The starting design was a 73-residue helical minibinder set against a contact-dependent growth inhibition system immunity protein from Alphaproteobacteria.

Target sequence: MSTSNHIDRFKTLQELEGEDWGDPETAETPMIGRVLALRRKPLHTLSDGEVRLAIGQKVSLPYLLELAIERLRLDPLIEGDYYPGDVLSALVHLDEEDWHGKDDLRAELTKLFRKAMKQSTDDAQAFRKSLELPPNGHRMN

Starting binder: MDLNEEVLKEIEELIKKLSKTDDEKEKKRYYYKLIIAIDFIEANGDEESLKKLEEYKEELFKDEEFRKFYKKR

Structure prediction before any mutation:
């Protein structure tokens, strides 16, 4: 059963999970450092790039799946750090097990993916919409 | 039509659009859509879909600029 409506967006992943993964300053790689750092940020402040990174590393999926789908509803082609749609691609690479208890979100992802693919005649318009949104897509919170 | 078939048809259509455009911004948008579509089939495709995808990828990877975008993902 989903409890997504009760996730406090002002809390950090560290607070929500009750786990401290360590200090970003001690990270062996920039990527590890980014993961450690984003776990200490309130959810609503996470950039689309941070959301994409954490999903790609399968970090805190019960919380981040909700956040990512929420942002994709506004624009399924949001760009994290690499290209328009890279957040969508990260979600597509998740396994069936990663969606445990989130069947409604997985079904919604399928609809959002179809929307993204069927916009081929409107590619320029979809791109312009992404330019008009705030850089991190946090307008709804 | 199932989603794999929809996505494969979109890949074919994007390849055709690439061959007909000289606008660099349009080409980039088609590249990004192709990357997402390829990712979908690689993650969700059955054996037949993956075989078709490989044929499209062989054609696409002849384009050095596309390889650069694909490599970044």
């Amino acid at each position: 059963m989903s409890t997504s409506n009760h996730i406090d967006r002002f809390k950090t992943l560290q607070e929500l999970e009750g786990e401290d993964w360590g200090d970003p300053e001690t990270a062996e790689t920039p990527m590890i450092g980014r993961v450690l750092a984003l776990r200490r940020k309130p959810l609503h402040t996470l950039s689309d790039g941070e959301v994409r990174l954490a999903i790609g590393q399968k970090v805190s999926l019960p919380y981040l799946l909700e956040l990512a789908i929420e942002r994709l509803r506004l624009d399924p082609l949001i760009e994290g750090d690499y290209y328009p749609g890279d957040v969508l691609s990260a979600l597509v690479h998740l396994d069936e097990e990663d969606w445990h208890g989130k069947d409604d979100l997985r079904a919604e992802l399928t609809k959002l993916f179809r929307k993204a693919m069927k916009q081929s005649t409107d590619d320029a318009q979809a791109f312009r919409k992404s330019l008009e949104l705030p850089p991190n897509g946090h307008r709804m919170n | 039509m199932d989603l794999n078939e929809e996505v494969l048809k979109e890949i074919e259509e994007l390849i055709k659009k690439l061959s007909k455009t000289d606008d660099e911004k349009e080409k980039k948008r088609y590249y990004y859509k192709l990357i997402i579509a390829i990712d979908f089939i690689e993650a969700n495709g059955d054996e037949e879909s993956l075989k078709k995808l490989e044929e499209y990828k062989e054609e696409l990877f002849k384009d050095e600029e596309f390889r650069k975008f694909y490599k970044k993902r």

All structures here were modeled, so every effect on binding is a prediction rather than a measurement.

The binder lay on the target mainly through helix 2. Its Y32 and I35 rested on the target's loop around Y83, while I36, F40 and A43 covered a largely nonpolar patch including target V92, F113 and M117. Binder K33 hydrogen-bonded to the backbone of target A116, and binder D39 to target S89. From helix 1, V7 touched target F113 and E6 formed a salt bridge with target R114. Each mutant was built from and compared with the best design so far, called the reference. Edits always refer to binder residues.

With K17W/K72E, predicted binding weakened. The two lysines had only grazed the target, at T121 and Y82 respectively. The mutant could not be placed reliably, and such marginal contacts did not explain the loss.

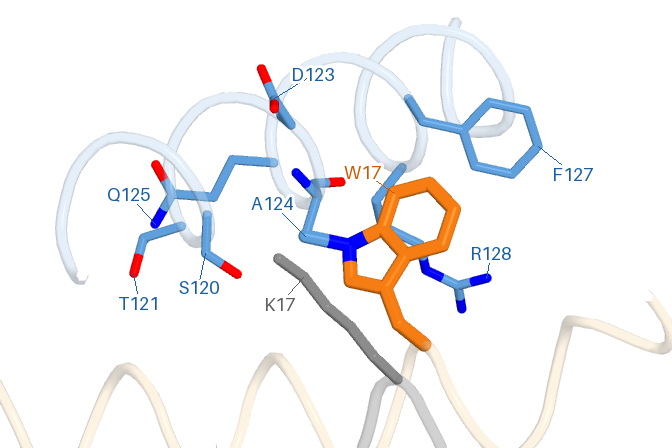
K17W near target T121, A124 and F127, with the old side chain in gray, the new one in orange and target residues in blue. The close-ups each come from a single predicted structure, whose polar contacts are dashed; the discussion ignores those that don't recur across predictions.

Engineered into the reference, E6K/A43L greatly loosened modeled binding and left no dependable pose. E6K put a positive charge where glutamate had paired with target R114, and A43L enlarged a side chain already against target V92. Either repulsion or crowding could have been responsible.

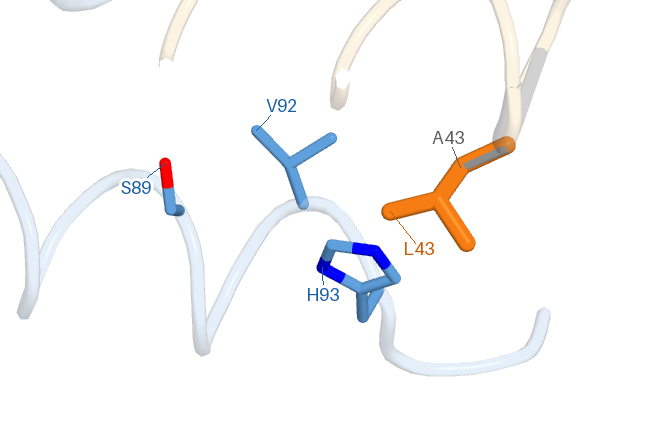
A43L laid onto the reference pose, beside target S89, V92 and H93.

Against the target, E6A/D39P made for a far worse predicted binder, with no clear placement. The edits removed the carboxylates that had bonded to target R114 and S89. Proline also lacks the backbone NH that a helix uses, so it may have distorted helix 2.

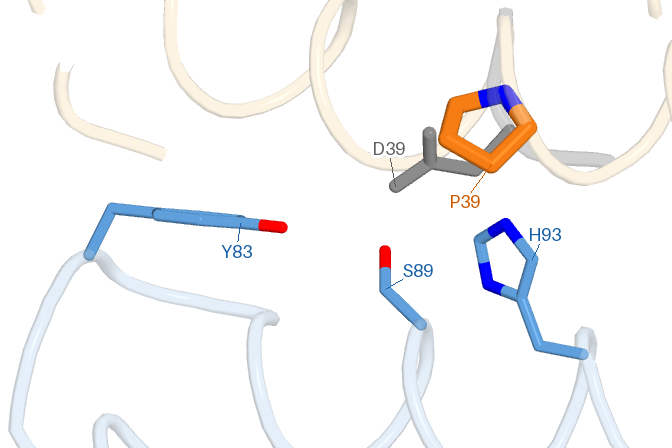
D39P laid onto the reference pose, near target Y83, S89 and H93.

After K28Y/R29I/Y32S/I36V, the binder was predicted to hold the target more tightly than the reference did. Y28 lay against target P84, where the lysine had made no lasting contact, and aromatic rings often pair well with proline. S32 kept target P84 but gave up Y83, which binder F69 now met. V36 retained the isoleucine's partners and added target L88, while I29 only brushed target T121. Smaller side chains at 32 and 36 may have let the helix seat better, though no edit was tested alone. All four were carried forward.

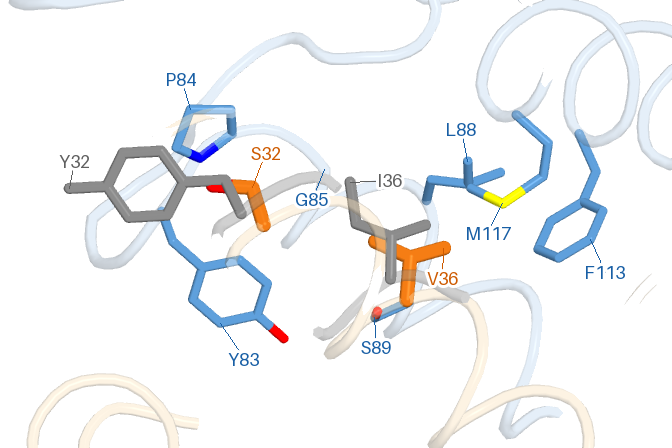
I36V and Y32S among target Y83, P84, G85, L88, F113 and M117.

With V7I/I29N/F40Y/K72L, computed binding held about steady. I7 reached target M117 as well as F113, and N29 settled against target T121, but Y40 lost target V92 while keeping F113. L72 stayed peripheral. Gains and losses may have canceled, and the reference was kept.

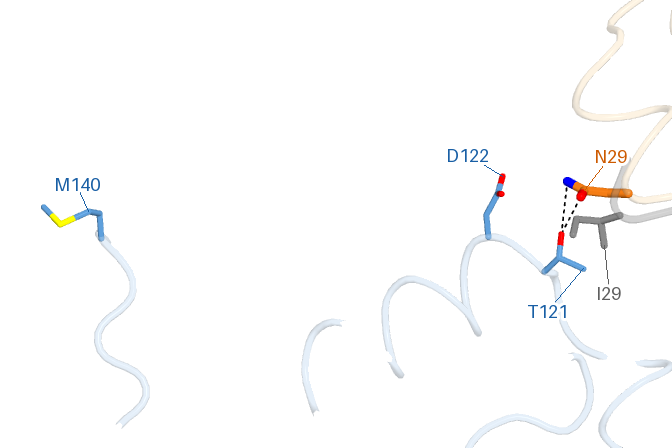
I29N beside target T121 and D122.

Introducing L3V/Y30E/K33L/D39A loosened predicted binding and shifted the pose. L33 still touched target M117 but could not repeat the lysine's hydrogen bond, which in this reference went to the backbone of target Q119. A39 met target V92 in place of S89 and H93. V3 moved from target R114 to T110, and E30 lost a faint contact with target T121. A new salt bridge from binder E26 to target R128 was among the gains, which apparently did not offset the lost hydrogen bonds.

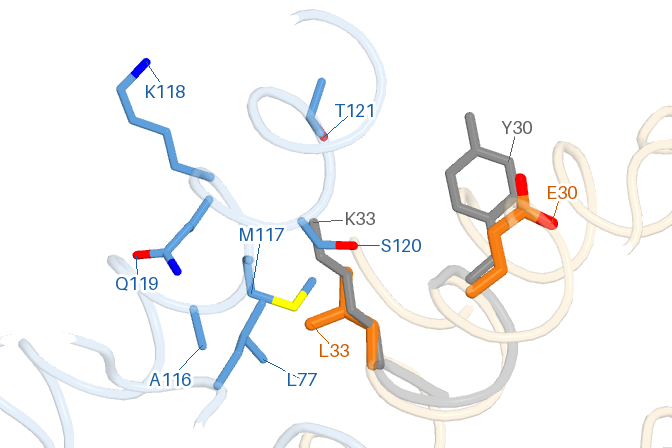
K33L and Y30E near target M117, Q119 and T121.

S32I/A37D made for a much poorer binder in the model, with no trustworthy pose. A37 had sat at the edge of target F113 and M117, a nonpolar setting where aspartate would probably pay to shed its water. The branched isoleucine may also have fitted badly against target P84.

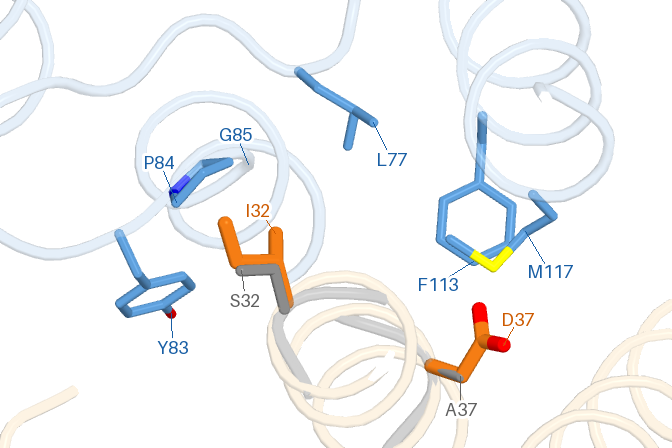
S32I and A37D laid onto the reference pose, with target P84, F113 and M117.

After S32F/N44E, the binder was expected to hold on far more loosely than the reference, and its position was uncertain. S32 had rested on target P84, while N44 had just reached target V92. The starting design had accommodated tyrosine at 32, so if the ring was at fault, that probably depended on the neighboring edits made since.

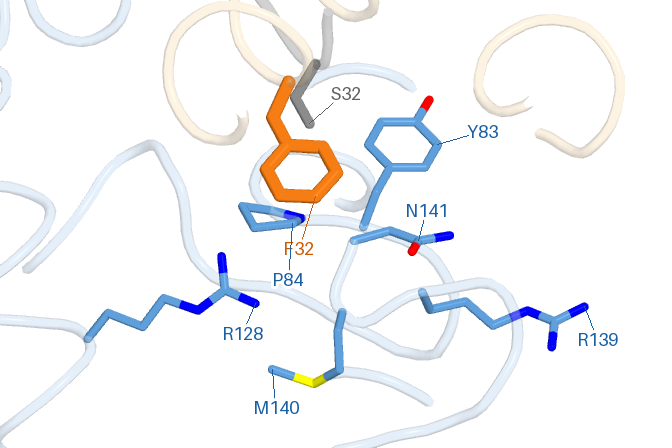
S32F near target Y83, P84 and R128.

With K33R/D39K, predicted binding weakened sharply and no convincing complex emerged. Both original residues had made hydrogen bonds, K33 to the backbone of target Q119 and D39 to target S89. Arginine kept the charge but changed the geometry, while lysine at 39 replaced a short acceptor with a long donor. Either could have disrupted the fit.

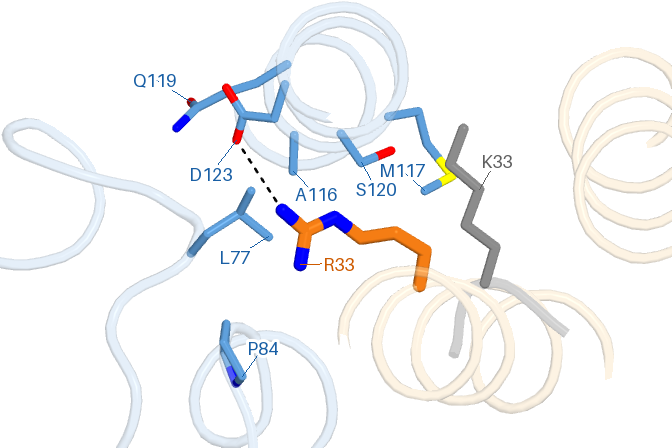
K33R beside target A116, M117 and Q119.

Built into the reference, V7K/E10R loosened computed binding severely, leaving the pose unresolved. V7 had touched target F113, and E10 target M117. The edits brought two positive charges toward that nonpolar surface and the neighboring target R114, a plausibly poor match on both counts.

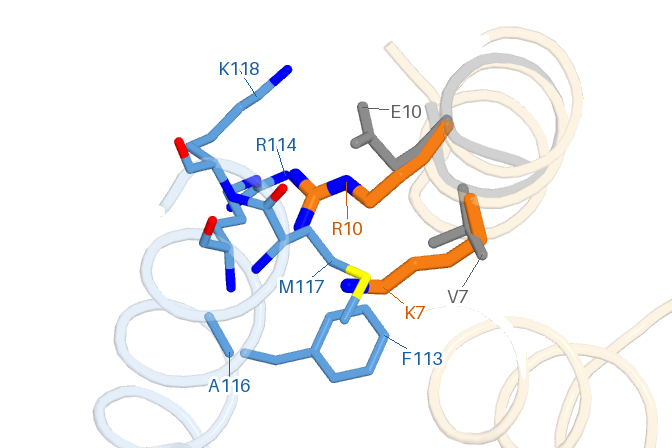
E10R and V7K laid onto the reference pose, facing target F113, R114 and M117.

Against the target, S49A/F69L made for an essentially unchanged predicted binder. Position 49 had no stable contact before or after, and leucine took over the phenylalanine's contact with target Y83, suggesting that a ring was not essential there. Neither edit was kept.

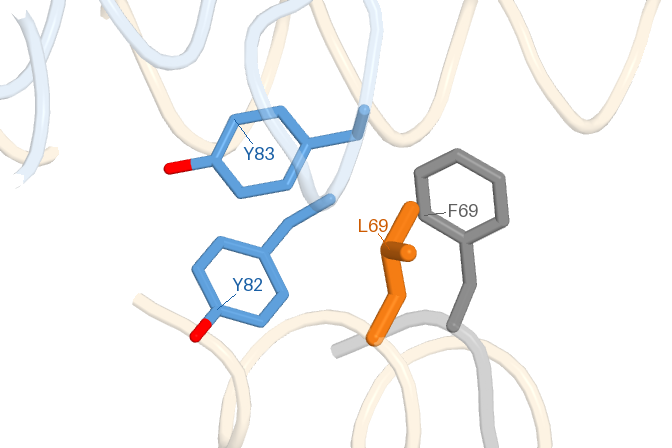
F69L beside target Y82 and Y83.

After D23S/F40L, the modeled binder held the target far more tightly than the reference did. Loop position 23 had no persistent target contact in either form, and L40 touched target V92 and F113 just as phenylalanine had. Elsewhere, binder E10 gained target F113 and binder I29 closed onto target T121, while binder L3 traded target R114 for T110 and binder V36 lost target M117. Leucine may have allowed a snugger fit, but the contacts did not fully explain so large a gain. Both edits entered the reference.

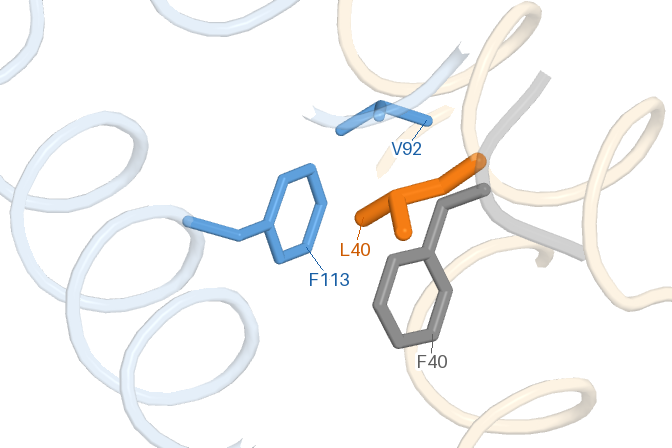
F40L with target V92 and F113.

With E26H/S32L, predicted binding fell steeply and the binder found no reliable seat. E26 had only skimmed target T121, while S32 had lain on target P84. Enlarging that serine had again accompanied a large loss, which suggested limited room, although a second edit was present each time.

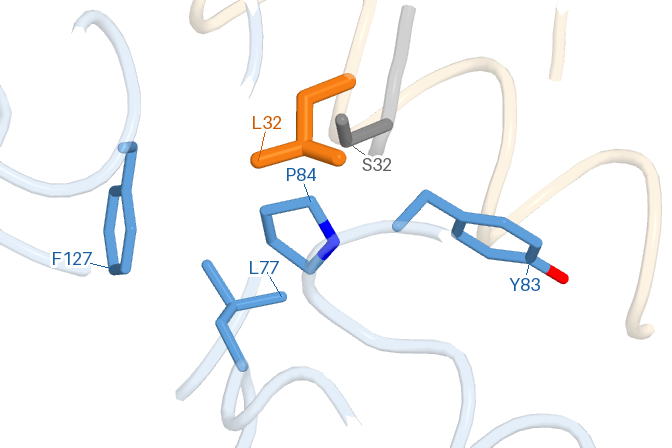
S32L near target L77, Y83, P84 and F127.

Engineered into the reference, K33T/F69A greatly loosened predicted binding and moved the binder. K33 had hydrogen-bonded to the backbone of target M117 and Q119, whereas the shorter threonine bonded to target S120. A69 lost target Y83 altogether. Either loss could have mattered, and new contacts with target A124 and F127 did not compensate.

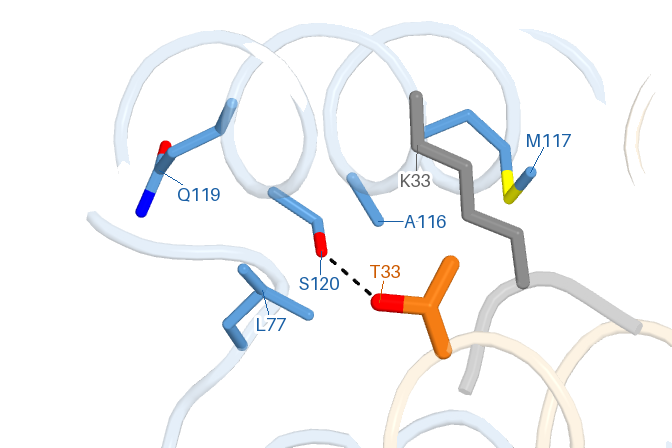
K33T beside target M117, Q119 and S120.

N44H/K72G made for a better binder in the prediction. N44 had been only in glancing contact with target R106, but H44 hydrogen-bonded to the backbone of target V92. Position 72 remained at the fringe near target Y82, and binder L3 lost target T110. The new hydrogen bond was a plausible contributor, though the edits were not separated. Both were carried forward.

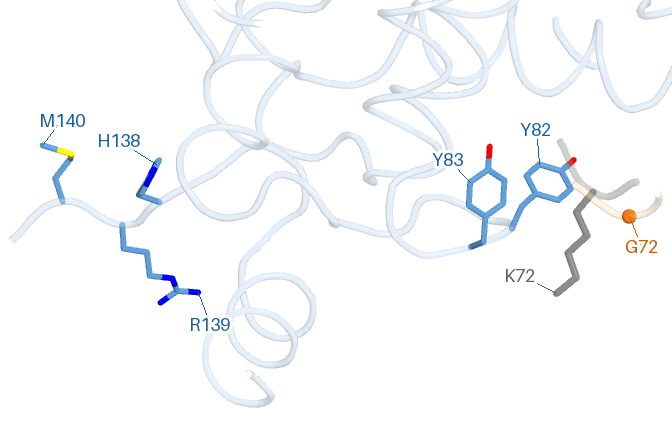
K72G near target Y82 and Y83.

After E10L/K33A, the binder was predicted to hold on more loosely than the reference. L10 preserved the contacts with target F113 and M117, but A33, while still touching M117, lost the lysine's bonds to the target backbone. The pose shifted, breaking the salt bridge between binder K25 and target D122. This again suggested that K33 helped hold helix 2 in register.

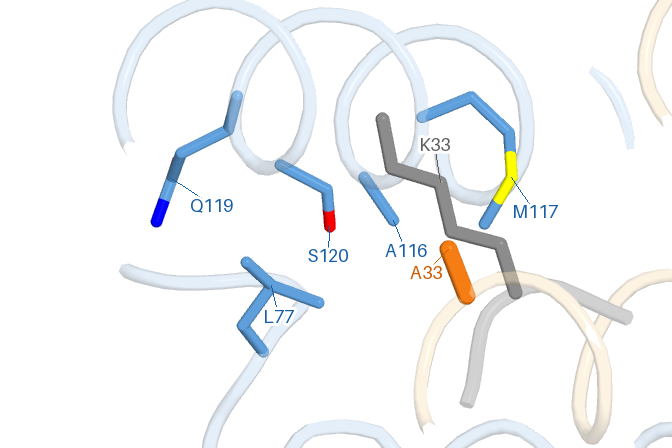
K33A beside target A116, M117 and Q119.

The best design overall carried D23S/K28Y/R29I/Y32S/I36V/F40L/N44H/K72G. It had a confidently modeled interface and was predicted to bind far better than the start.

Final binder: MDLNEEVLKEIEELIKKLSKTDSEKEKYIYYSKLIVAIDLIEAHGDEESLKKLEEYKEELFKDEEFRKFYKGR

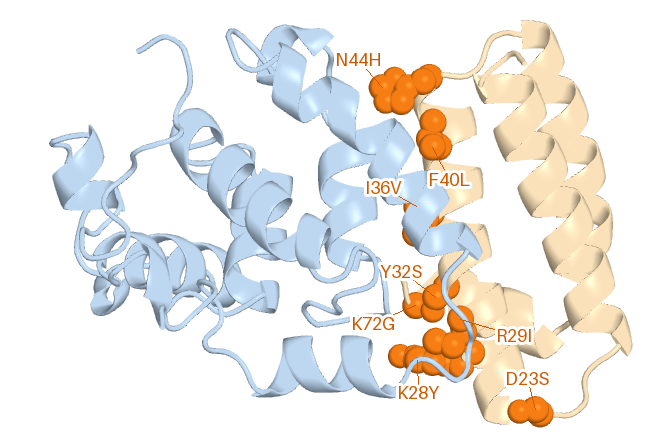
The whole final complex, with the target in pale blue, the binder in pale orange and side chains that differ from the start as orange spheres.

For this target, the predictions favor modest nonpolar side chains over its L88, V92 and F113 patch: binder V36, A37, L40 and A43, supported by V7. At the target's Y83 and P84 loop, they favor binder Y28, a small S32, I35 and a sizable hydrophobe at 69, either phenylalanine or leucine. Around this core they favor well-matched polar groups, with binder K33 and H44 bonding to the target backbone, D39 to target S89, E6 to target R114 and K25 to target D122.

Because the edits came in groups, each preference remains an inference. With that caution, the predictions argue against positive charges on helix 1 near target R114, a charge at binder position 37, proline within helix 2, enlarging binder S32 or A43, and replacing binder K33 or D39.